Designing a nanobody against a bacterial WGR domain-containing protein

A small alanine sits among the long, charged side chains of a helix in our target, a bacterial WGR domain-containing protein. The nanobody we start from is modelled lying across this spot.

Target sequence, possibly one domain of the full protein: MAYLEYRDEQSEKFWQINIEGCSHTVTFGRIGTKGQSKTKTFASAEKCEKDAAKLIQSKKAKGYVAPGETPQTKAPAESLLATTLSAA

Starting nanobody: QVQLQESGGGLVQAGGSLRLSCAASGTSSIILNGGWYRQAPGKEREFVAAIDLDGNTNYADSVKGRFTISRDNAKNTVYLQMNSLKPEDTAVYYCAVNVTYLSSGGLEYYWGQGTQVTVSS

The two are predicted to dock like this:
């Protein structure tokens, strides 16, 4: 289960995802509340895991972080996309 | 912790083909984006190709039409098919990946150790 938080002057939100077989359940809301949950089922565990990875990537791009996570340089693959404009 | 296994390099004649592989091993890790850079002797490391989780690709102009990057998500592996190889393609090829861990939501990046590709005329 992955758990992420987002904080700014007006918001304190959490987002978490739990994967079980071909399904994942996303729970989100204000930090300190139970939040809301949504479950989505996929044709395979692989498709479920791919979708979960995309959601995590999207949340981290929006500024969500895992508690205690050390800041990291943008990934080489994200840099690779930016670099393609300069490689000509 | 993730380990990258690179394979597929070697010596090939001009006009030949090679296929590089970069497999991420480790439980609960998913390659988000992957790609290759290369470095020839006396030159700086340069971008070759990249692929994202949705399968969108980008290539350096010098390899467009000859190289194809692809991925197999079930094997957590990225591939570089190199066709119509030229002596100018001689370099050490480095796999680069950005992974996430489904168990924690952590995000990390890794470079491979490098794979020599030598194209003889």
């Amino acid at each position: 289960m992955a758990y992420l938080e987002y904080r700014d002057e007006q918001s304190e939100k959490f987002w978490q995802i739990n994967i079980e077989g071909c399904s994942h359940t996303v729970t989100f809301g204000r930090i300190g509340t139970k939040g809301q949950s949504k479950t989505k089922t996929f044709a395979s565990a692989e498709k479920c895991e791919k979708d979960a990875a995309k959601l995590i990537q999207s949340k981290k791009a929006k500024g969500y972080v895992a508690p205690g996570e050390t800041p990291q340089t943008k990934a080489p693959a994200e840099s690779l996309l930016a670099t393609t404009l300069s490689a000509a | 912790q993730v380990q990258l296994q690179e394979s597929g390099g070697g010596l090939v004649q001009a006009g030949g083909s090679l296929r590089l592989s970069c497999a991420a091993s480790g439980t609960s890790s998913i390659i988000l984006n992957g790609g290759w850079y290369r470095q020839a002797p006396g030159k700086e490391r340069e971008f070759v190709a990249a692929i994202d989780l949705d399968g969108n690709t980008n290539y350096a102009d010098s390899v467009k039409g000859r190289f194809t990057i692809s991925r197999d998500n079930a094997k957590n592996t990225v591939y570089l098919q190199m066709n119509s190889l030229k002596p100018e393609d001689t370099a050490v090829y480095y796999c680069a990946v950005n992974v996430t861990y489904l168990s924690s939501g952590g995000l990390e990046y890794y470079w491979g150790q490098g794979t020599q590709v030598t194209v003889s005329s």

Every structure and binding outcome here is computed, and nothing has been measured. Each mutant is made from the baseline, the best design so far, and compared with it. Substitutions are always in the nanobody, whose binding loops are CDR1, CDR2 and CDR3, and the residues they contact are the target's. Numbering is sequential along each chain.

The first mutant combines Gly35Tyr in CDR1, Asp54Pro in CDR2 and Asn98Val in CDR3. Gly35 has no lasting contact, Asp54 forms a salt bridge with target Lys54, and Asn98 grazes Glu78. We need predicted binding at least as good as the baseline's. Does this mutant clear that bar?

Result: No, it falls short, and its position on the target is uncertain. Proline cannot keep the salt bridge, but any of the substitutions could be responsible.

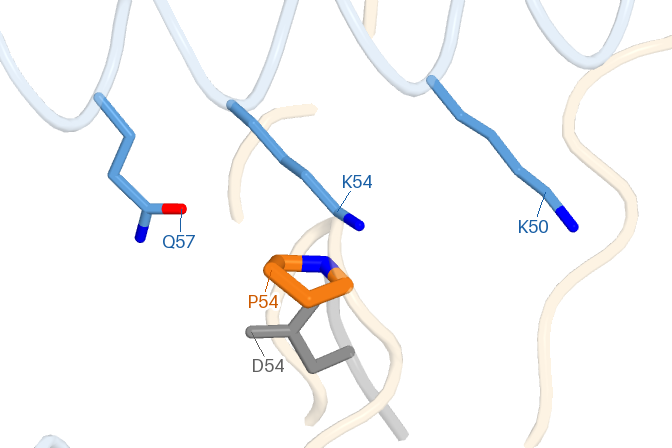
Asp54Pro, with the old side chain in gray, the new one in orange, and target Lys50, Lys54 and Gln57 in blue. Each close-up shows one of several predicted models, with close polar atoms joined by dashes; the text follows the consensus of the predictions, so the two can differ.

In CDR3, Leu107 rests against target Lys60. True or false: Leu107Tyr is predicted to outperform the baseline?

Result: False, it is expected to underperform. No reliable binding arrangement emerges, so contacts cannot tell us why.

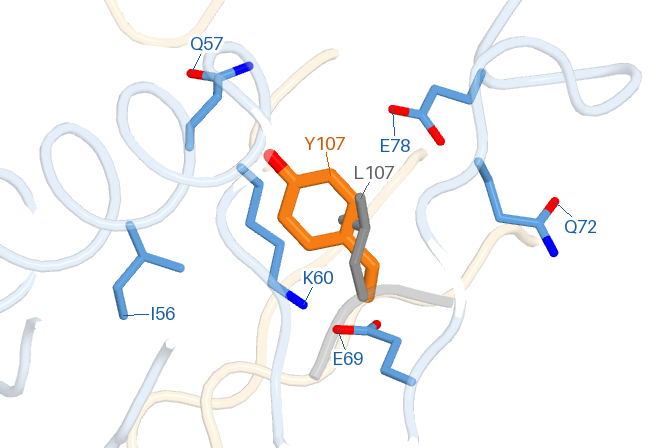
Leu107Tyr with target Ile56, Gln57, Lys60 and Glu69.

Now take Asn33Gln and Gly35Asp in CDR1, with Ala96Thr and Leu102Phe in CDR3. Asn33 brushes target Gln57, Gly35 and Ala96 lack steady partners, and Leu102 nestles among Ile19, Glu49, Ala52 and Ala53, the alanine we began with. Does this mutant retain less predicted affinity?

Result: Yes, it is predicted to retain less, with no dependable placement. Phenylalanine may be too bulky for leucine's niche, though its effect is not isolated.

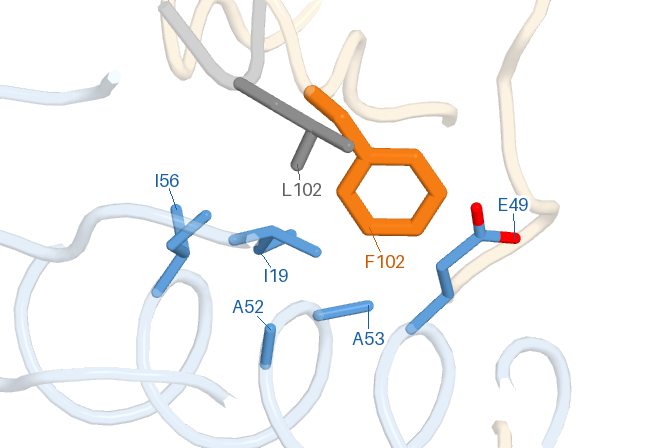
Leu102Phe with target Ile19, Glu49, Ala52, Ala53 and Ile56.

Asp54Asn, Leu102Tyr and Leu107Ile alter the salt bridge, the niche and the contact with target Lys60, respectively. Alongside them, Val97Thr changes a CDR3 residue with no regular contact. Is predicted binding lost?

Result: Yes, modelled binding declines, and the complex is poorly defined. The missing charge and the larger ring in the niche are both plausible causes.

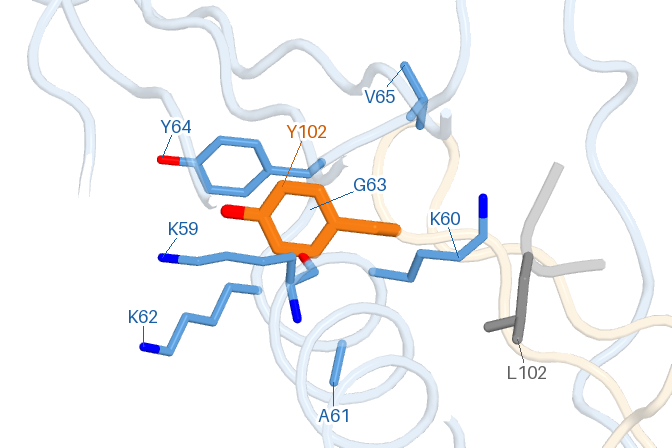
Leu102Tyr laid onto the baseline's pose, with target residues Lys59 through Val65.

Leu102Val changes only the leucine held among target Ile19, Glu49, Ala52 and Ala53. Could you say whether the nanobody is expected to attach better than before?

Result: No, it is predicted to attach less well, and cannot be placed reliably. Valine is still hydrophobic but shorter, which suggests that reach and shape matter here.

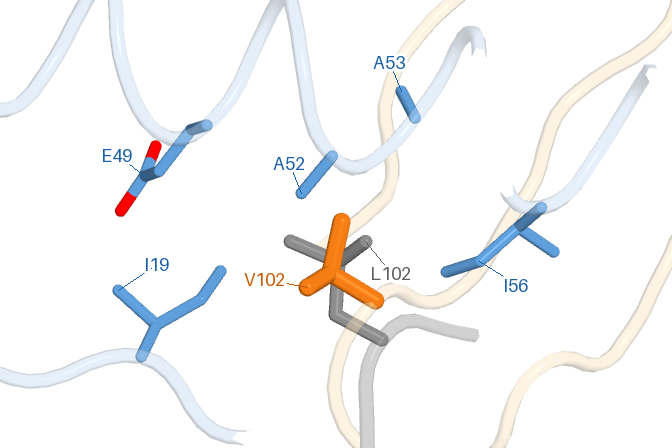
Leu102Val with target Ile19, Glu49, Ala52 and Ala53.

Consider Ile30Val in CDR1 with Ser103Asn and Tyr109Asn in CDR3. Ile30 lies against target Ala53, Ser103 skims Met1 and Ala2, and Tyr109 leans on Ala75. Is this a tighter or a looser predicted binder?

Result: Tighter, as modelled, and it becomes the baseline. Val30 and Asn103 keep their predecessors' contacts, while Asn109 only grazes target Glu78. In the nanobody's framework, Tyr37 gains target Leu81, and Ala74 loses a backbone hydrogen bond to target Glu46. These changes do not clearly explain the gain.

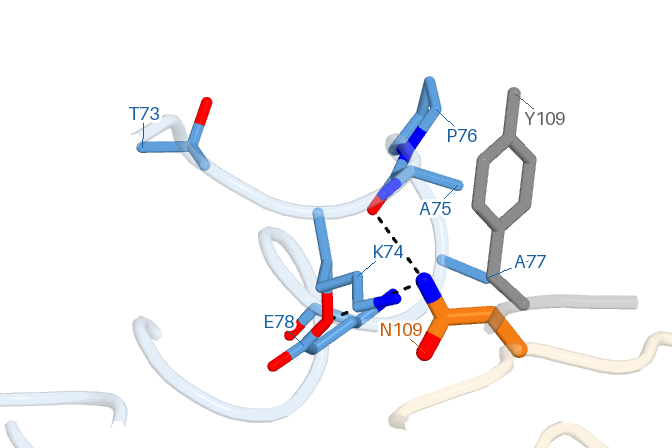
Tyr109Asn with target residues Thr73 through Glu78.

Ala50 in CDR2 sits against target Leu85. Does Ala50Leu at least meet the baseline's predicted standard?

Result: No, it falls short. Leu50 finds no steady partner, nanobody Asn33 and Tyr37 leave target Leu85 and Leu80, respectively, and nanobody Asn58 loses its hydrogen bond to the backbone of target Thr84. The larger side chain probably crowds this helix.

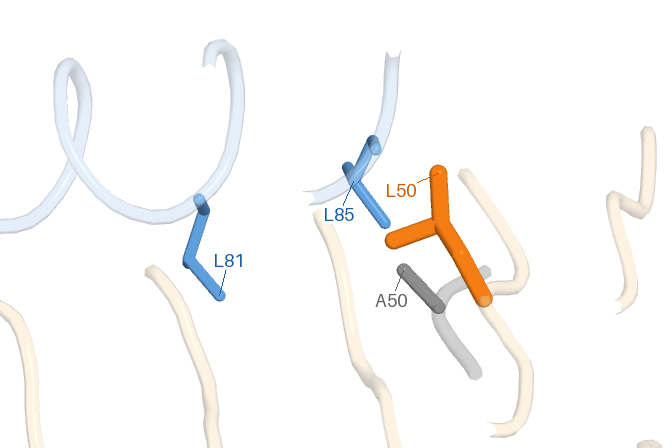
Ala50Leu with target Leu81 and Leu85.

Leu32 in CDR1 contacts target Ala53 and Gln57, Leu53 in CDR2 lies across Lys50, Ala53 and Lys54, and Asn109 brushes Glu78. True or false: Leu32Glu, Leu53Ile and Asn109Gly together are predicted to outperform the baseline?

Result: False, the mutant is expected to underperform by a wide margin, with no trustworthy fit. Swapping one leucine for a charge and reshaping the other may spoil their hydrophobic cover over the helix.

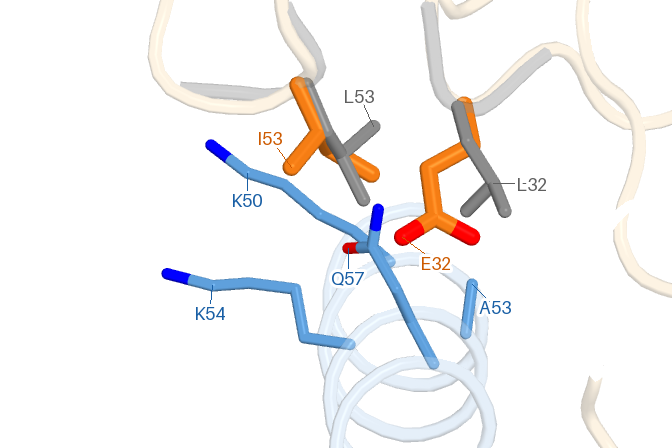
Leu53Ile and Leu32Glu laid onto the baseline's pose, with target Lys50, Ala53, Lys54 and Gln57.

Leu53Pro replaces just the leucine spanning target Lys50, Ala53 and Lys54. Does this mutant retain less computed affinity?

Result: Yes, far less is predicted, and its placement is uncertain. Leucine can lie along the hydrocarbon stems of lysines, whereas proline likely loses that reach and may distort the loop.

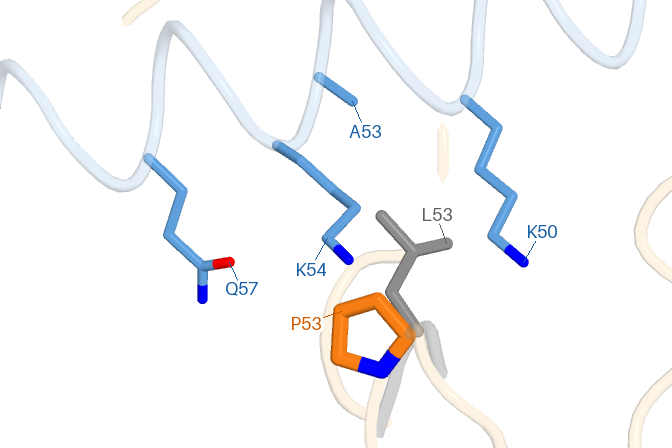
Leu53Pro laid onto the baseline's pose, with target Lys50, Ala53 and Lys54.

Asn98Asp, Ser104Thr, Leu107Tyr and Glu108Gly all fall in CDR3. Asn98 meets target Leu81, Ser104 skims Met1 and Ala2, Leu107 rests on Lys60, and Glu108 now has no steady partner. Is predicted binding lost?

Result: No, modelled binding is gained, and all four carry forward. Asp98 adds a hydrogen bond to target Ser79, Tyr107 extends to Ala75 and Pro76, and Thr104 also brushes Tyr3, Leu4 and Ala66. Gly108 stays unengaged, while nanobody Val30 gains target Glu49. Since Leu107Tyr alone fared worse earlier, either its value depends on its surroundings or the other substitutions outweigh it.

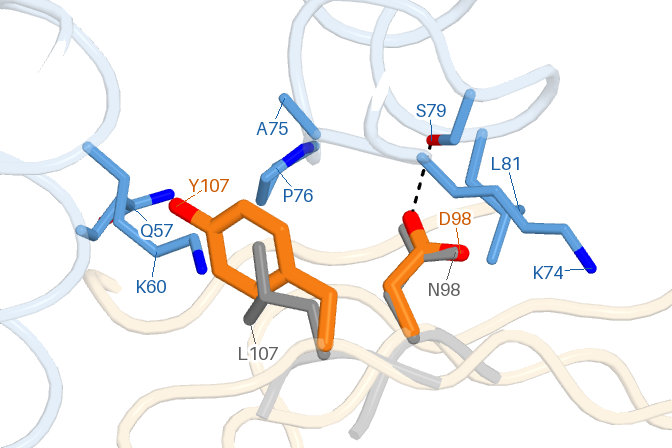
Leu107Tyr and Asn98Asp with target Lys60, Ala75, Pro76, Ser79 and Leu81.

Next come Gly34Ser in CDR1, Asn58Phe in CDR2 and Tyr107Glu. Gly34 grazes target Leu81, Asn58 hydrogen-bonds to Thr84 and touches Ala88, and Tyr107 covers Lys60, Ala75 and Pro76. Would you expect the nanobody to attach better?

Result: No, it is predicted to attach less well. Ser34 still grazes target Leu81, Phe58 meets Leu85 and Ala88, and Glu107 forms a salt bridge with Lys60. Nanobody Tyr37 and Asn109 also gain contacts with target Thr84 and Ser79. Losing the Asn58 hydrogen bond and the tyrosine's broad packing may cost more than all this repays.

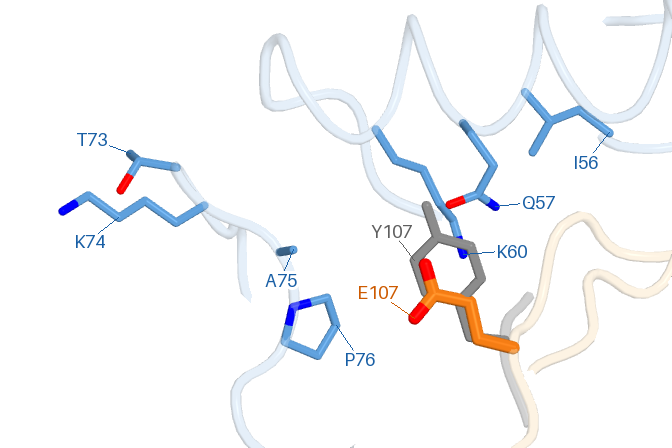
Tyr107Glu with target Lys60, Lys74, Ala75 and Pro76.

Try Asn33Arg and Gly35Asp in CDR1 with Ile51Thr and Leu53Ala in CDR2. Asn33 presses on target Leu81 and Leu85, which Gly35 and Ile51 respectively brush, and Leu53 lies on Lys50 and Lys54. Is predicted binding tighter or looser?

Result: Far looser, as computed, with no credible arrangement. New charges beside the target's leucines and the shortened side chain at nanobody position 53 could each contribute.

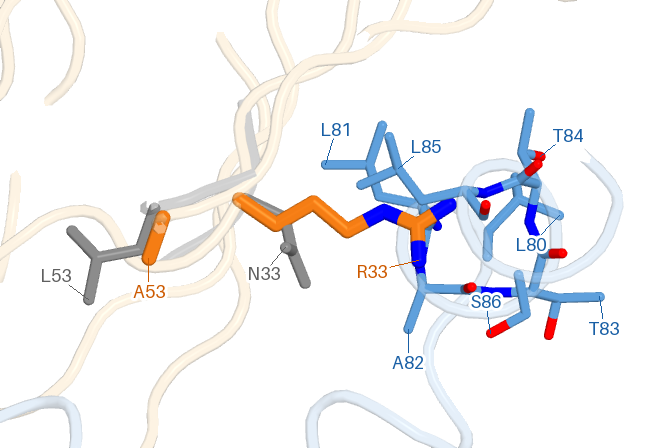
Asn33Arg and Leu53Ala laid onto the baseline's pose, with target residues Leu80 through Ser86.

Asp54Thr changes only the salt-bridge partner of target Lys54. We again want predicted binding no weaker than the baseline's. Does it clear that bar?

Result: No, it falls short. Thr54 makes no lasting contact, which suggests that aspartate's negative charge is what makes this position useful.

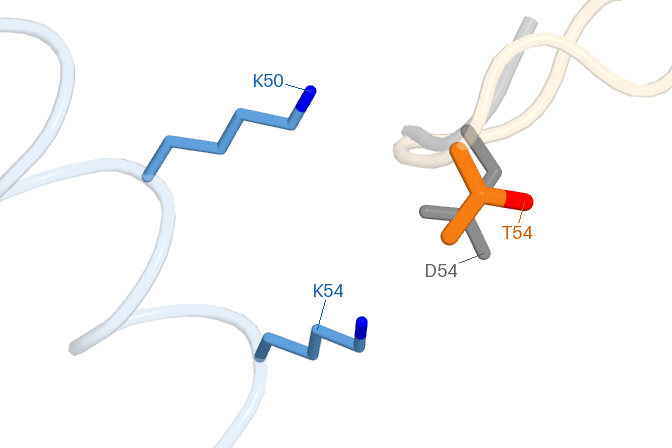
Asp54Thr with target Lys50 and Lys54.

Gly106 in CDR3 lightly touches target Lys60 and Glu69. True or false: Gly106Phe is predicted to outperform the baseline?

Result: True, by a large predicted margin, and it becomes the baseline. Phe106 settles against target Ala66, Gly68 and Glu69. Nanobody Tyr107 gains a backbone hydrogen bond to target Glu69, although Val30 leaves target Glu49. The ring probably covers loop surface that glycine, with no side chain, leaves bare.

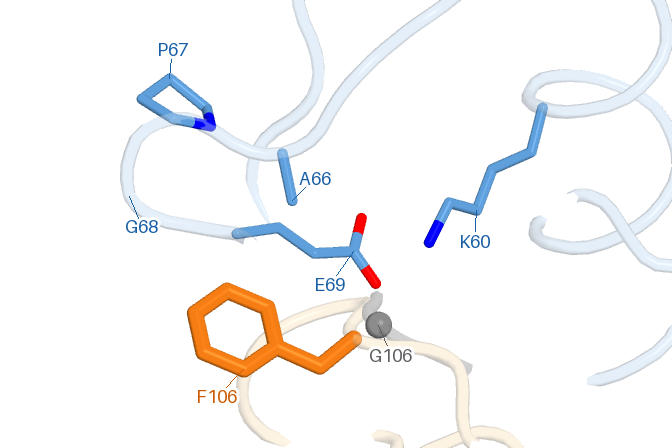
Gly106Phe with target Lys60, Ala66, Pro67, Gly68 and Glu69.

Now combine Gly34Ile, Asp54Val, Tyr101Phe and Phe106Tyr. Gly34 grazes target Leu81, Asp54 pairs with Lys54, Tyr101 in CDR3 skims Ile56, and Phe106 covers the loop just described. Does this mutant retain less predicted affinity?

Result: Yes, far less is predicted, and no reliable complex emerges. Removing the salt bridge likely contributes, but we cannot separate that from the other changes.

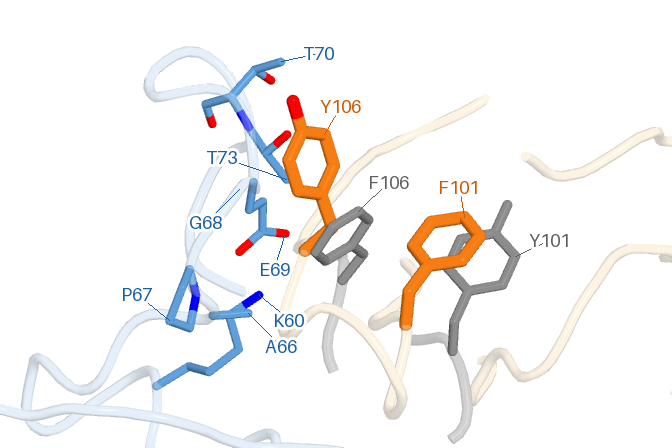
Phe106Tyr and Tyr101Phe laid onto the baseline's pose, with target Lys60, Ala66, Gly68 and Glu69.

Leu102 still sits among target Ile19, Glu49, Ala52 and Ala53. Is predicted binding lost with Leu102Ser?

Result: Yes, computed binding declines sharply, leaving the placement in doubt. Small, polar serine presumably cannot fill this largely hydrophobic niche.

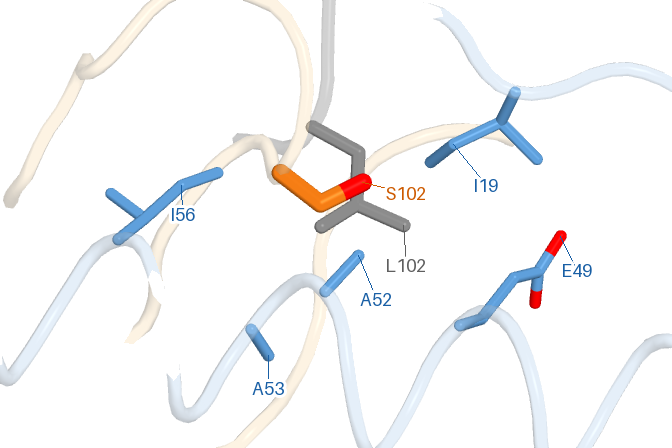
Leu102Ser laid onto the baseline's pose, with target Ile19, Glu49, Ala52 and Ala53.

Asp52 in CDR2 brushes target Leu85, and Thr100 in CDR3 rests on Ala53. Could you say whether predicted attachment improves after Asp52Asn and Thr100Val?

Result: Yes, the nanobody is expected to attach better, and both carry forward. Asn52 still brushes target Leu85, while Val100 reaches Ile56 as well as Ala53. Nanobody Tyr107 picks up packing on target Lys60, and Asp98 leaves target Leu81. Trading threonine's hydroxyl for a methyl plausibly suits the nonpolar patch, though removing aspartate's charge may also help.

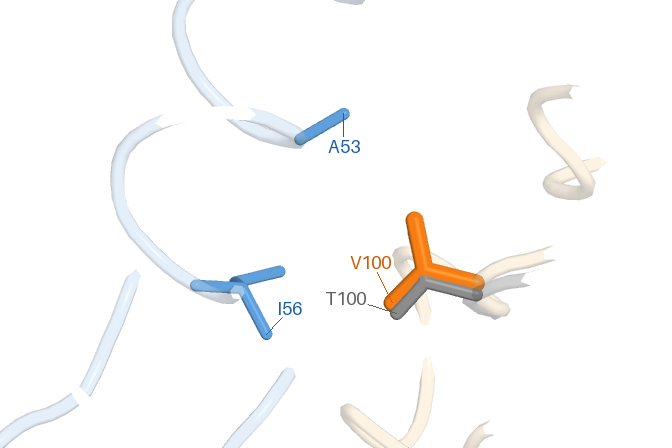
Thr100Val with target Ala53 and Ile56.

Leu32Ile, Asn33Val, Asn52Ile and Gly105Ala span all three loops. Leu32 meets target Gln57, Asn33 meets Leu81 and Leu85, Asn52 grazes Leu85, and the Gly105 backbone hydrogen-bonds to Lys60. Is this a tighter or a looser predicted binder?

Result: Looser, as modelled, and the nanobody shifts. Ile32 keeps its partner, Val33 meets target Leu80 and Leu81, Ile52 meets Thr84, and Ala105 adds Leu4 and Ile56. Nanobody Phe47 slides from target Thr84 to Leu80, while Tyr37 and Ala50 lose target Leu81 and Leu85. The altered fit along this helix may outweigh the added contacts.

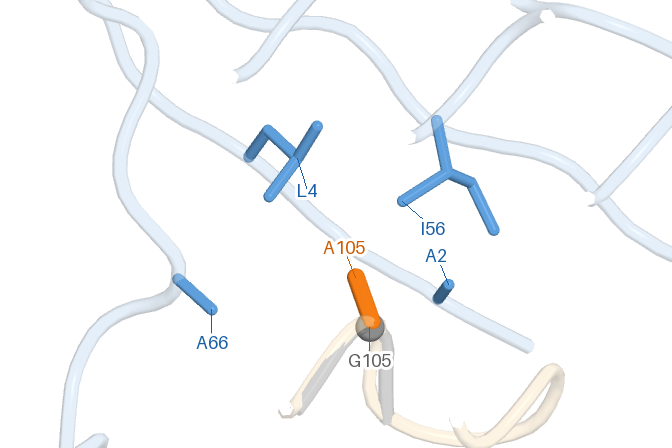
Gly105Ala with target Ala2, Leu4, Ile56 and Ala66.

The best design overall carries Ile30Val, Asp52Asn, Asn98Asp, Thr100Val, Ser103Asn, Ser104Thr, Gly106Phe, Leu107Tyr, Glu108Gly and Tyr109Asn. It is predicted to bind far better than the start, through a confidently modelled interface.

Final nanobody: QVQLQESGGGLVQAGGSLRLSCAASGTSSVILNGGWYRQAPGKEREFVAAINLDGNTNYADSVKGRFTISRDNAKNTVYLQMNSLKPEDTAVYYCAVDVVYLNTGFYGNYWGQGTQVTVSS

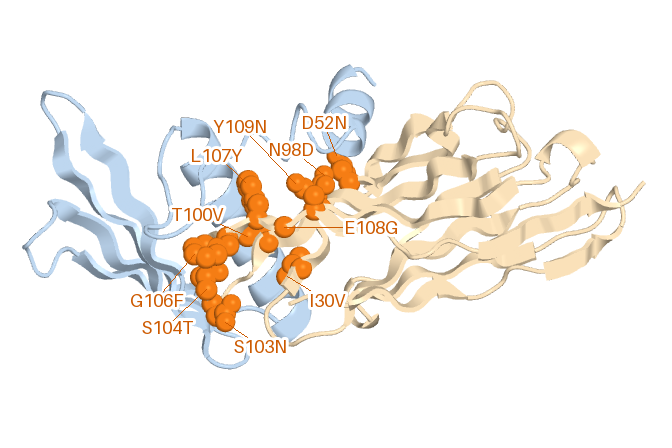
The whole final complex, with the target pale blue, the nanobody pale orange and side chains that differ from the start as orange spheres.

So what does this target want? Around its Ala53 helix, the predictions favor well-fitted aliphatic side chains: nanobody Leu102 in the niche by target Ile19, Leu53 along the lysines and, less certainly, Val100 by target Ile56. They also favor a negative charge at nanobody position 54, facing target Lys54.

On the target loop from Ala66 to Glu69, they favor phenylalanine at nanobody position 106, the clearest individual gain. Along target Ser79 to Leu85, they favor a small Ala50 in the nanobody, supported by packing from Asn33, Tyr37 and Phe47 and hydrogen bonds from Asn58 and Asp98, though none of these supporting residues is tested alone.

The predictions argue against shrinking the nanobody's Leu102, putting proline at 53, removing the charge at 54 or enlarging Ala50. They also caution against judging a substitution by its new contacts without checking which existing ones it costs.